Biochemist: This site on methylmalonyl-CoA epimerase, from the Bacteroidota/Chlorobiota group, mixes greasy side chains with lysines and histidines. How does a minibinder cover the former while accommodating the latter?

The target is: MLKIEHLGIAVDDLEQSIPIYEKLLNSPCYKTERVDSEGVMTAFFTVGMNKIELLQATHEDSPIAKFLAKKGKGFHHVAFETDDIDQEIQRLISEGFELIHLHPKKGADNKRIAFLHPNSTEKLLVELCQEIPTETTL

The starting binder is: DNDDYDYSLMLLRSSLPRIDELVKKAGLSQSVAEENKRRLREYHEKNKDDFDAVFAFAQKIIAPLERAAQ

Here is the predicted structure of the unmutated complex.
Amino acid sequence: MLKIEHLGIAVDDLEQSIPIYEKLLNSPCYKTERVDSEGVMTAFFTVGMNKIELLQATHEDSPIAKFLAKKGKGFHHVAFETDDIDQEIQRLISEGFELIHLHPKKGADNKRIAFLHPNSTEKLLVELCQEIPTETTL
Amino acid sequence: DNDDYDYSLMLLRSSLPRIDELVKKAGLSQSVAEENKRRLREYHEKNKDDFDAVFAFAQKIIAPLERAAQ
Repeated sequence: MLKIEHLGIAVDDLEQSIPIYEKLLNSPCYKTERVDSEGVMTAFFTVGMNKIELLQATHEDSPIAKFLAKKGKGFHHVAFETDDIDQEIQRLISEGFELIHLHPKKGADNKRIAFLHPNSTEKLLVELCQEIPTETTL
Repeated sequence: DNDDYDYSLMLLRSSLPRIDELVKKAGLSQSVAEENKRRLREYHEKNKDDFDAVFAFAQKIIAPLERAAQ
């Protein structure tokens, strides 16, 4: 693992939450991104070498919407950056960790991502993420 | 665990587009993709509180498609 890349925080309404986090962090939201495959609208903040991602559902059938209905607003997941997500997945499987996804998928912020199942991480939803190289598409 | 996050839904949502991708890459007909997606949705609906069962079934669908797409 290279670093904690981001913390994901589920919110009801980005228009309300962005100003709160801009004040809290003393830093502007530098990007928003709609990720239809995940059913989310994401807002990004830089915090040192790390990021905060605010996550709003785009429709009620998205996983974030289900989380919000069950748990409410708050901490959703932590993401760890790797330089080789395929190799890291194999290493983690060999150590007894479980994946939610069969293969990495494209996520927000030009990343390949996969989630670990919280059963093997003490109930923490963990994302692995890797930057997609700019010189090579997939 | 029957927890907070709908893990079987997360798995399903990532698996359906993967089926389409692999069928296309393998040069198989769209009807193959639709039938496999229908089977996966049906299995998920019947077994959604058993993540391991849904995961194993998704592997059964996807692994042959991966081999065909090689």

Structural biologist: Each step tests mutations in the binder against the baseline, the best design so far. All structures and effects on binding are a model's predictions, not measurements.

Biochemist: With isoleucine in place of Asp6, does the binder hold on any differently?

Structural biologist: Yes, it is predicted to hold far better. Asp6, in the first helix, has no steady partner, whereas isoleucine lies against target Lys66, whose hydrocarbon stem probably suits it. The binder's opening loop also gains contacts with target Lys70. This becomes the baseline.

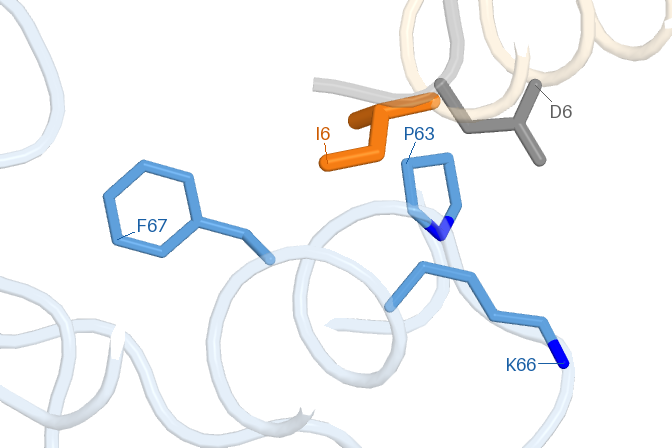
Isoleucine (orange) in place of Asp6 (gray), with target Pro63, Lys66 and Phe67 (blue). Here and below, any dashes link polar atoms that lie close in one sampled model; the text counts only contacts that most of the models share.

Biochemist: Can tryptophan in place of Ser15, with histidine in place of Phe51, be regarded as beneficial?

Structural biologist: No, the pair is predicted to be very detrimental. Ser15 grazes target Leu102, and Phe51, in the third helix, covers target Ile100 and His117. The variant cannot be placed reliably, so crowding and lost hydrophobic contact are only guesses.

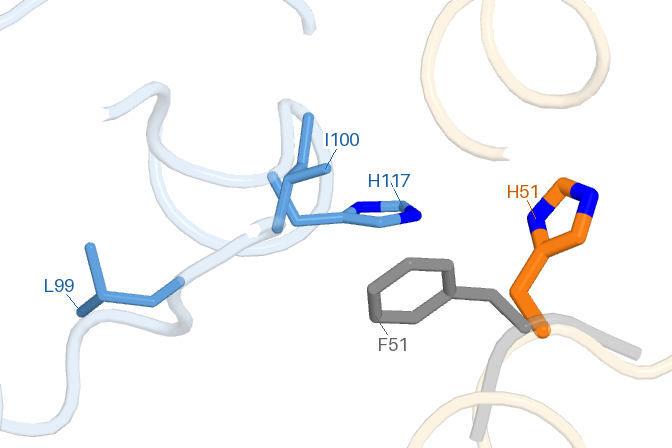
Histidine in place of Phe51, overlaid on the baseline pose, with target Leu99, Ile100 and His117.

Biochemist: True or false: leucine in place of Tyr5, lysine in place of Arg18 and alanine in place of Phe51 would boost affinity.

Structural biologist: False; predicted affinity drops sharply, and no dependable binding arrangement emerges. In the baseline, Tyr5 meets target Lys66 and Lys70, and Arg18 meets target His103. Losing Phe51 again is suggestive, but neither step isolates it.

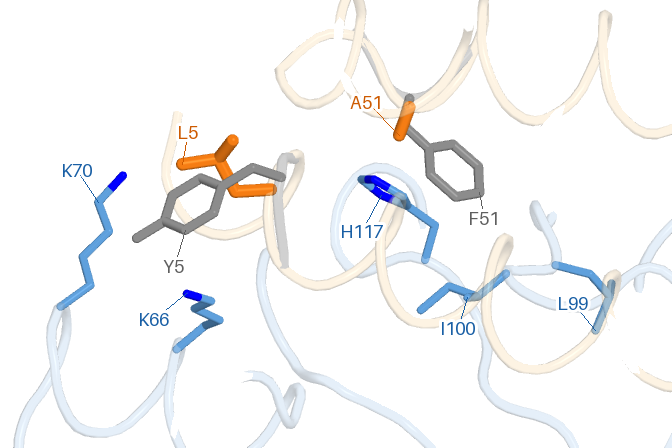
Alanine in place of Phe51 and leucine in place of Tyr5, overlaid on the baseline pose, with target Lys66, Lys70, Ile100 and His117.

Biochemist: How does the binder fare with threonine in place of Tyr7, valine in place of Met10 and tryptophan in place of Phe55?

Structural biologist: Far worse in the prediction, with its position uncertain. Tyr7 normally rests on target Ile100, His117 and Pro118, Met10 reaches target Pro63, Ile100, His101 and Phe115, and Phe55 covers target Leu102. The shorter threonine and valine may leave gaps, though the tryptophan could also matter.

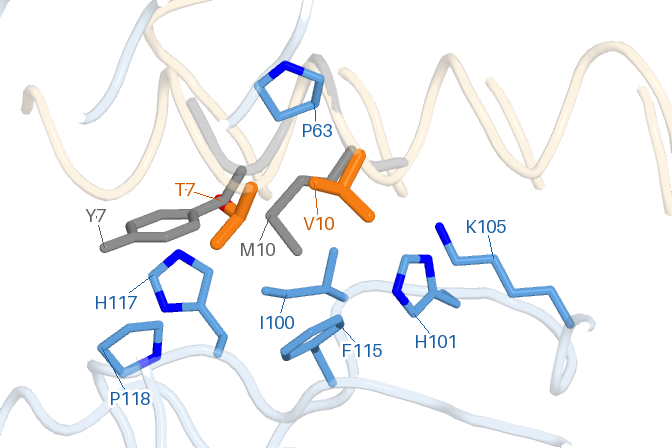
Valine in place of Met10 and threonine in place of Tyr7, overlaid on the baseline pose, with target Ile100, Phe115 and His117.

Biochemist: What about aspartate in place of Tyr5 and lysine in place of Asp52? Worth it?

Structural biologist: Probably, yes; a gain is predicted. Asp5 trades tyrosine's packing for a salt bridge with target Lys70, though the opening loop loses some contact there. Lys52 only brushes target Glu98, but removes a like charge beside it. Better charge matching at either position could explain the gain, and both carry forward.

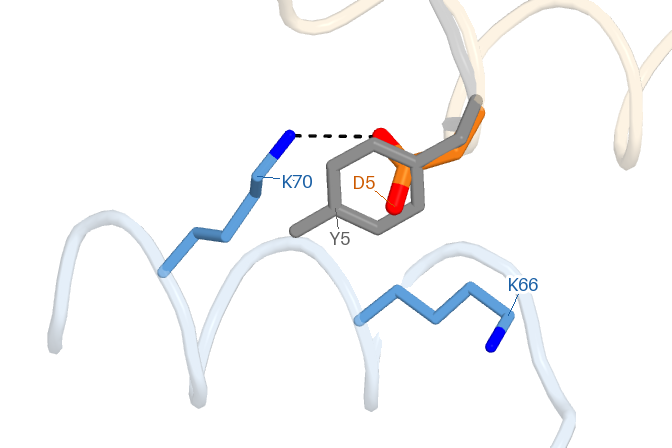
Aspartate in place of Tyr5, with target Lys66 and Lys70.

Biochemist: Does the hold change with valine in place of Ile6, arginine in place of Tyr7 and lysine in place of Ala58?

Structural biologist: Yes, the modelled hold is far weaker, with no trustworthy pose. Ile6 now lies against target Lys66, Phe67 and Lys70, and valine has less reach. The other mutations may bring unwelcome charges near target Ile100 and Leu102.

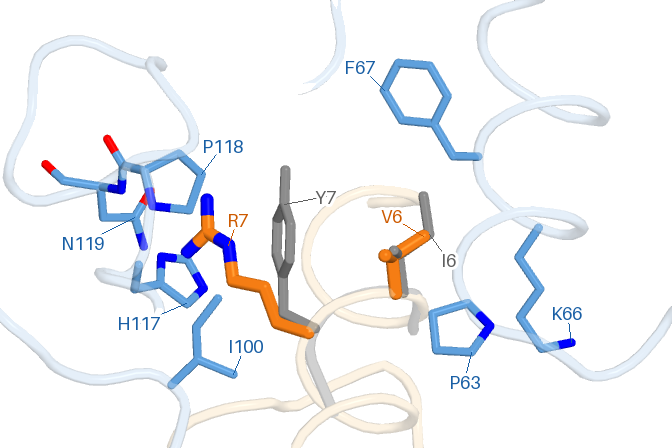
Arginine in place of Tyr7 and valine in place of Ile6, overlaid on the baseline pose, with target Phe67, Ile100 and His117.

Biochemist: Are arginine in place of Leu9, tyrosine in place of Arg18 and isoleucine in place of Gln59 beneficial?

Structural biologist: No, they are computed to be detrimental. Leu9 touches target Ser62, Pro63 and Lys66; arginine keeps only Pro63 and hydrogen-bonds to the backbone of target Asp61, perhaps a poor exchange. The other two positions keep their partners but may still contribute.

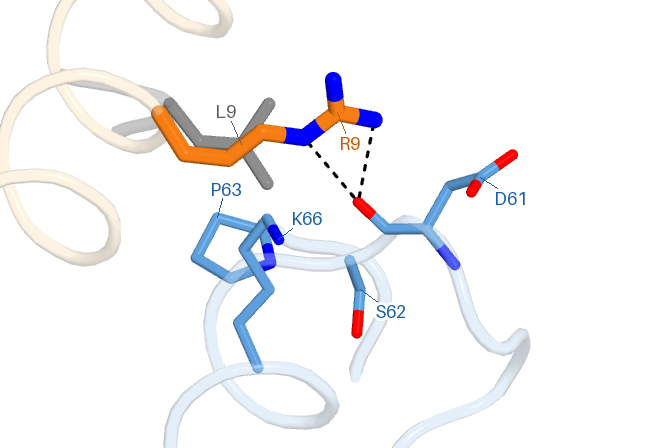
Arginine in place of Leu9, with target Asp61, Ser62, Pro63 and Lys66.

Biochemist: True or false: phenylalanine in place of Ile6 would raise affinity.

Structural biologist: False; predicted affinity goes down. The ring keeps isoleucine's partners and adds target Lys71, but binder Met10 loses its contact with target His101, and binder Ser14 its hydrogen bond there. Extra bulk may nudge the helix out of position.

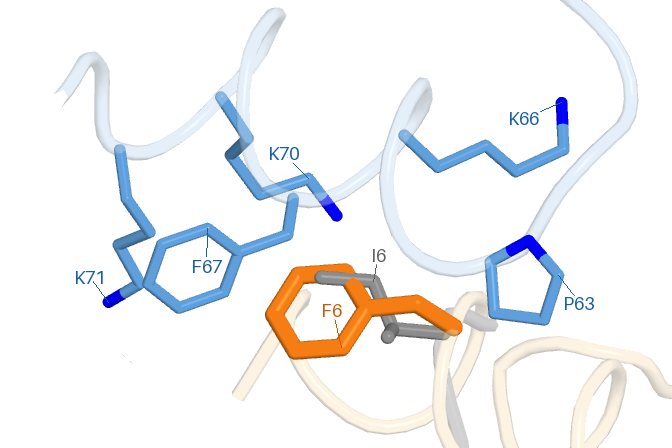
Phenylalanine in place of Ile6, with target Lys66, Phe67, Lys70 and Lys71.

Biochemist: Briefly, how does leucine in place of Tyr7, with asparagine in place of Arg18, compare with the baseline?

Structural biologist: It is predicted to fare far worse. Leucine keeps target His117 and Pro118 but misses Ile100, and Asn18 hardly reaches target His103. Binder Glu66 gains a hydrogen bond to that histidine, while binder Asp4 loses one to target His117. The smaller side chains plausibly cover too little.

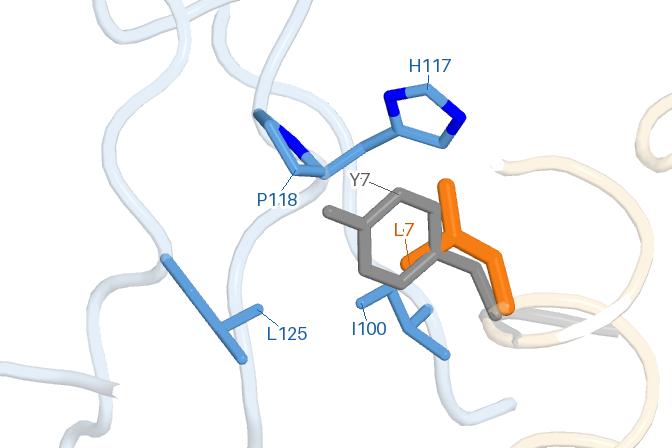
Leucine in place of Tyr7, with target Ile100, His117 and Pro118.

Biochemist: Are tyrosine in place of Asp4 and valine in place of Tyr7 worth it?

Structural biologist: Probably not; binding is predicted to fall steeply. Tyr4 leans on target His117 and Asn119, giving up aspartate's hydrogen bond. Val7 keeps the same neighbours, but presumably covers them less fully than a ring.

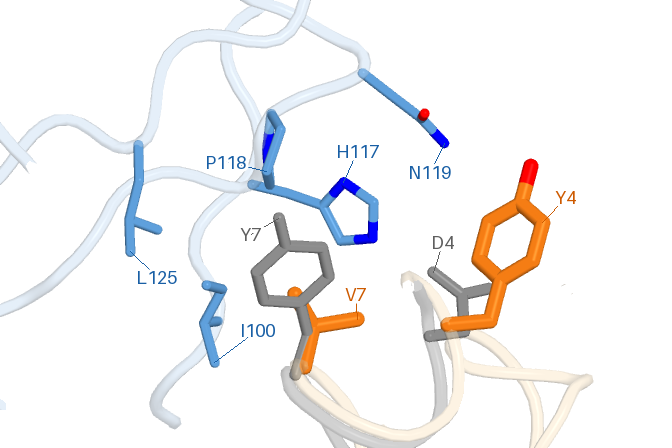
Valine in place of Tyr7 and tyrosine in place of Asp4, with target Ile100, His117, Pro118 and Asn119.

Biochemist: If we put glutamine in place of Tyr7, glycine in place of Arg18 and arginine in place of Gln59, is the hold different?

Structural biologist: Yes, it is expected to weaken greatly. Gln7 retains tyrosine's partners, but Gly18 leaves target His103 and Arg59 only skims target Leu102. Binder Asp3 also loses its salt bridge to target Lys70. Thinner packing and glycine's tendency to loosen helices could both contribute.

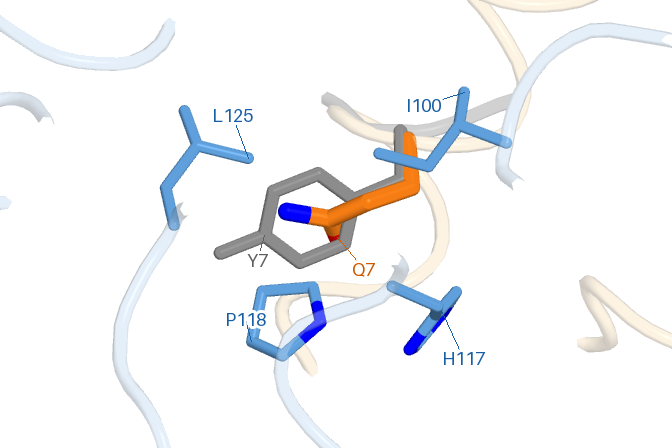
Glutamine in place of Tyr7, with target Ile100, His117 and Pro118.

Biochemist: Can threonine in place of Ser15, glutamate in place of Arg18 and valine in place of Ile62 be considered beneficial?

Structural biologist: Yes, a benefit is predicted. Glu18 keeps the contact with target His103 and adds a hydrogen bond, and binder Glu66 gains one there too. Thr15 still grazes target Leu102 and Val62 still rests on it, though binder Gln59 lets go. Pairing carboxylates with histidine is a plausible cause, but no mutation is isolated. All three join the baseline.

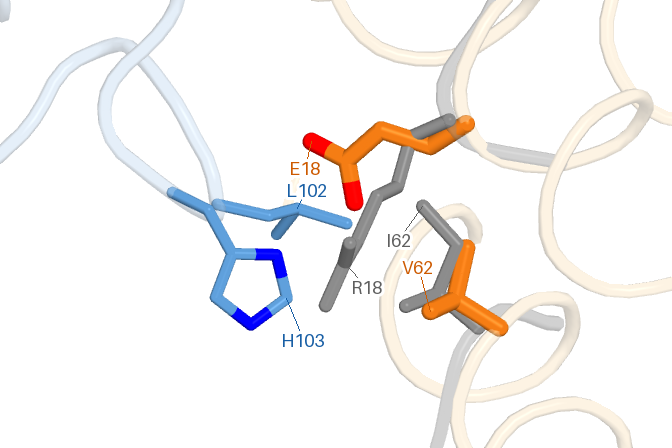
Glutamate in place of Arg18 and valine in place of Ile62, with target Leu102 and His103.

Biochemist: True or false: phenylalanine in place of Ile6, with arginine in place of Phe55, would boost affinity.

Structural biologist: False; computed affinity falls. Arg55 hydrogen-bonds to the backbone of target Leu99, Ile100 and His101, but gives up phenylalanine's packing against Ile100. Phe6 again reaches target Lys71, and binder Asp5 loses its salt bridge. Since Phe6 is unfavorable alone, arginine's own effect is unclear.

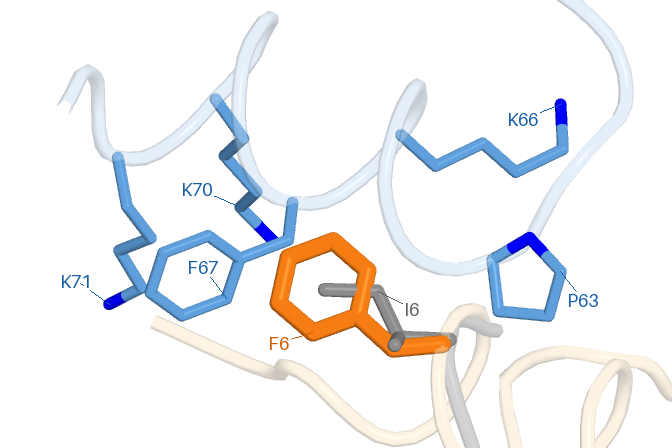
Phenylalanine in place of Ile6, with target Lys66, Phe67, Lys70 and Lys71.

Biochemist: How do tyrosine in place of Leu11, leucine in place of Thr15 and isoleucine in place of Phe51 fare?

Structural biologist: Far worse, as modelled. Leu11 nestles against target Ile100 and Leu102, whereas tyrosine makes only glancing contacts. Ile51 loses target Ile100, and Leu15 has no steady partner. Binder Ser14 and Glu18 lose their hydrogen bonds too, suggesting a poorer fit along this target loop.

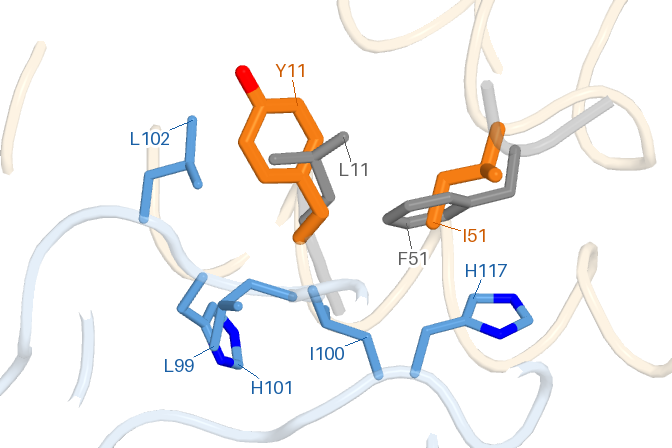
Tyrosine in place of Leu11 and isoleucine in place of Phe51, with target Ile100, His101, Leu102 and His117.

Biochemist: And valine in place of Ala58, worth it?

Structural biologist: Probably not; weaker binding is predicted. Although larger, valine touches target Leu102 less than alanine does. Binder Leu11 also loses that leucine, and binder Phe55 loses target Ile100, as though the branched side chain props the surfaces apart.

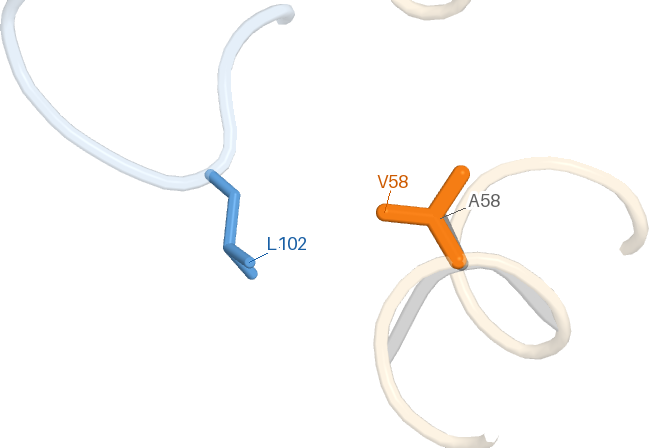
Valine in place of Ala58, with target Leu102.

Biochemist: With leucine in place of Tyr7 and asparagine in place of Lys52, does the binder hold differently?

Structural biologist: Yes, its predicted hold weakens. In this baseline Lys52 forms a salt bridge with target Glu98, which asparagine forfeits. Leu7 keeps tyrosine's partners, but binder Asp4 and Met10 lose target His117 and His101, respectively. Either mutation could be responsible.

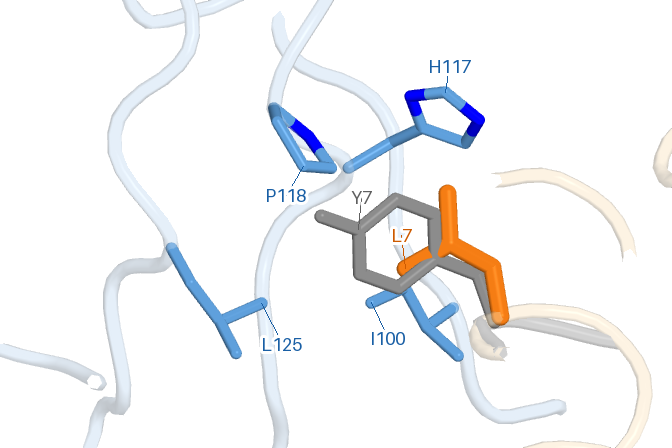
Leucine in place of Tyr7, with target Ile100, His117 and Pro118.

Biochemist: Which design comes out best, and what does this target want?

Structural biologist: The one carrying Asp5, Ile6, Thr15, Glu18, Lys52 and Val62. It is predicted to bind far better than the start, with a confidently modelled interface.

Its sequence is: DNDDDIYSLMLLRSTLPEIDELVKKAGLSQSVAEENKRRLREYHEKNKDDFKAVFAFAQKIVAPLERAAQ

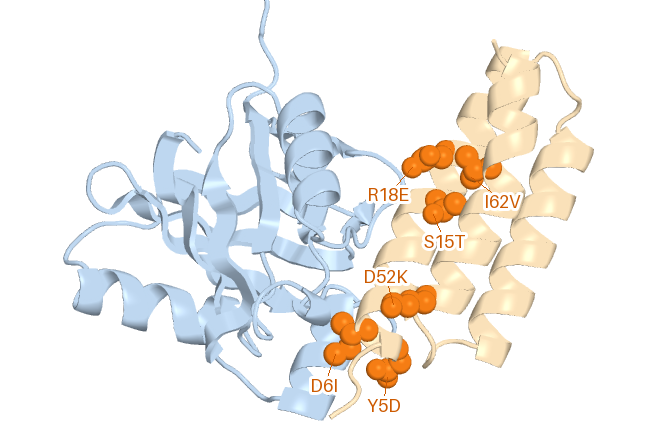
The final complex, with the target pale blue, the binder pale orange and side chains that differ from the start as orange spheres.

Structural biologist: The predictions favor a closely fitted hydrophobic face on the binder's first and third helices. The clearest case is position 6, where isoleucine beats both aspartate and phenylalanine beside target Lys66. Binder Tyr7, Met10, Leu11, Phe51 and Phe55 surround target Ile100, while a small Ala58 suits target Leu102.

Around that face, they favor polar partners: binder Asp5 for target Lys70, binder Lys52 for target Glu98, and binder Asp4, Ser14 and Glu18 for target His117, His101 and His103, respectively. They disfavor extra bulk at positions 6 and 58, and every variant lacking Tyr7 or Phe51 fares worse, although those rings are only ever replaced alongside other mutations.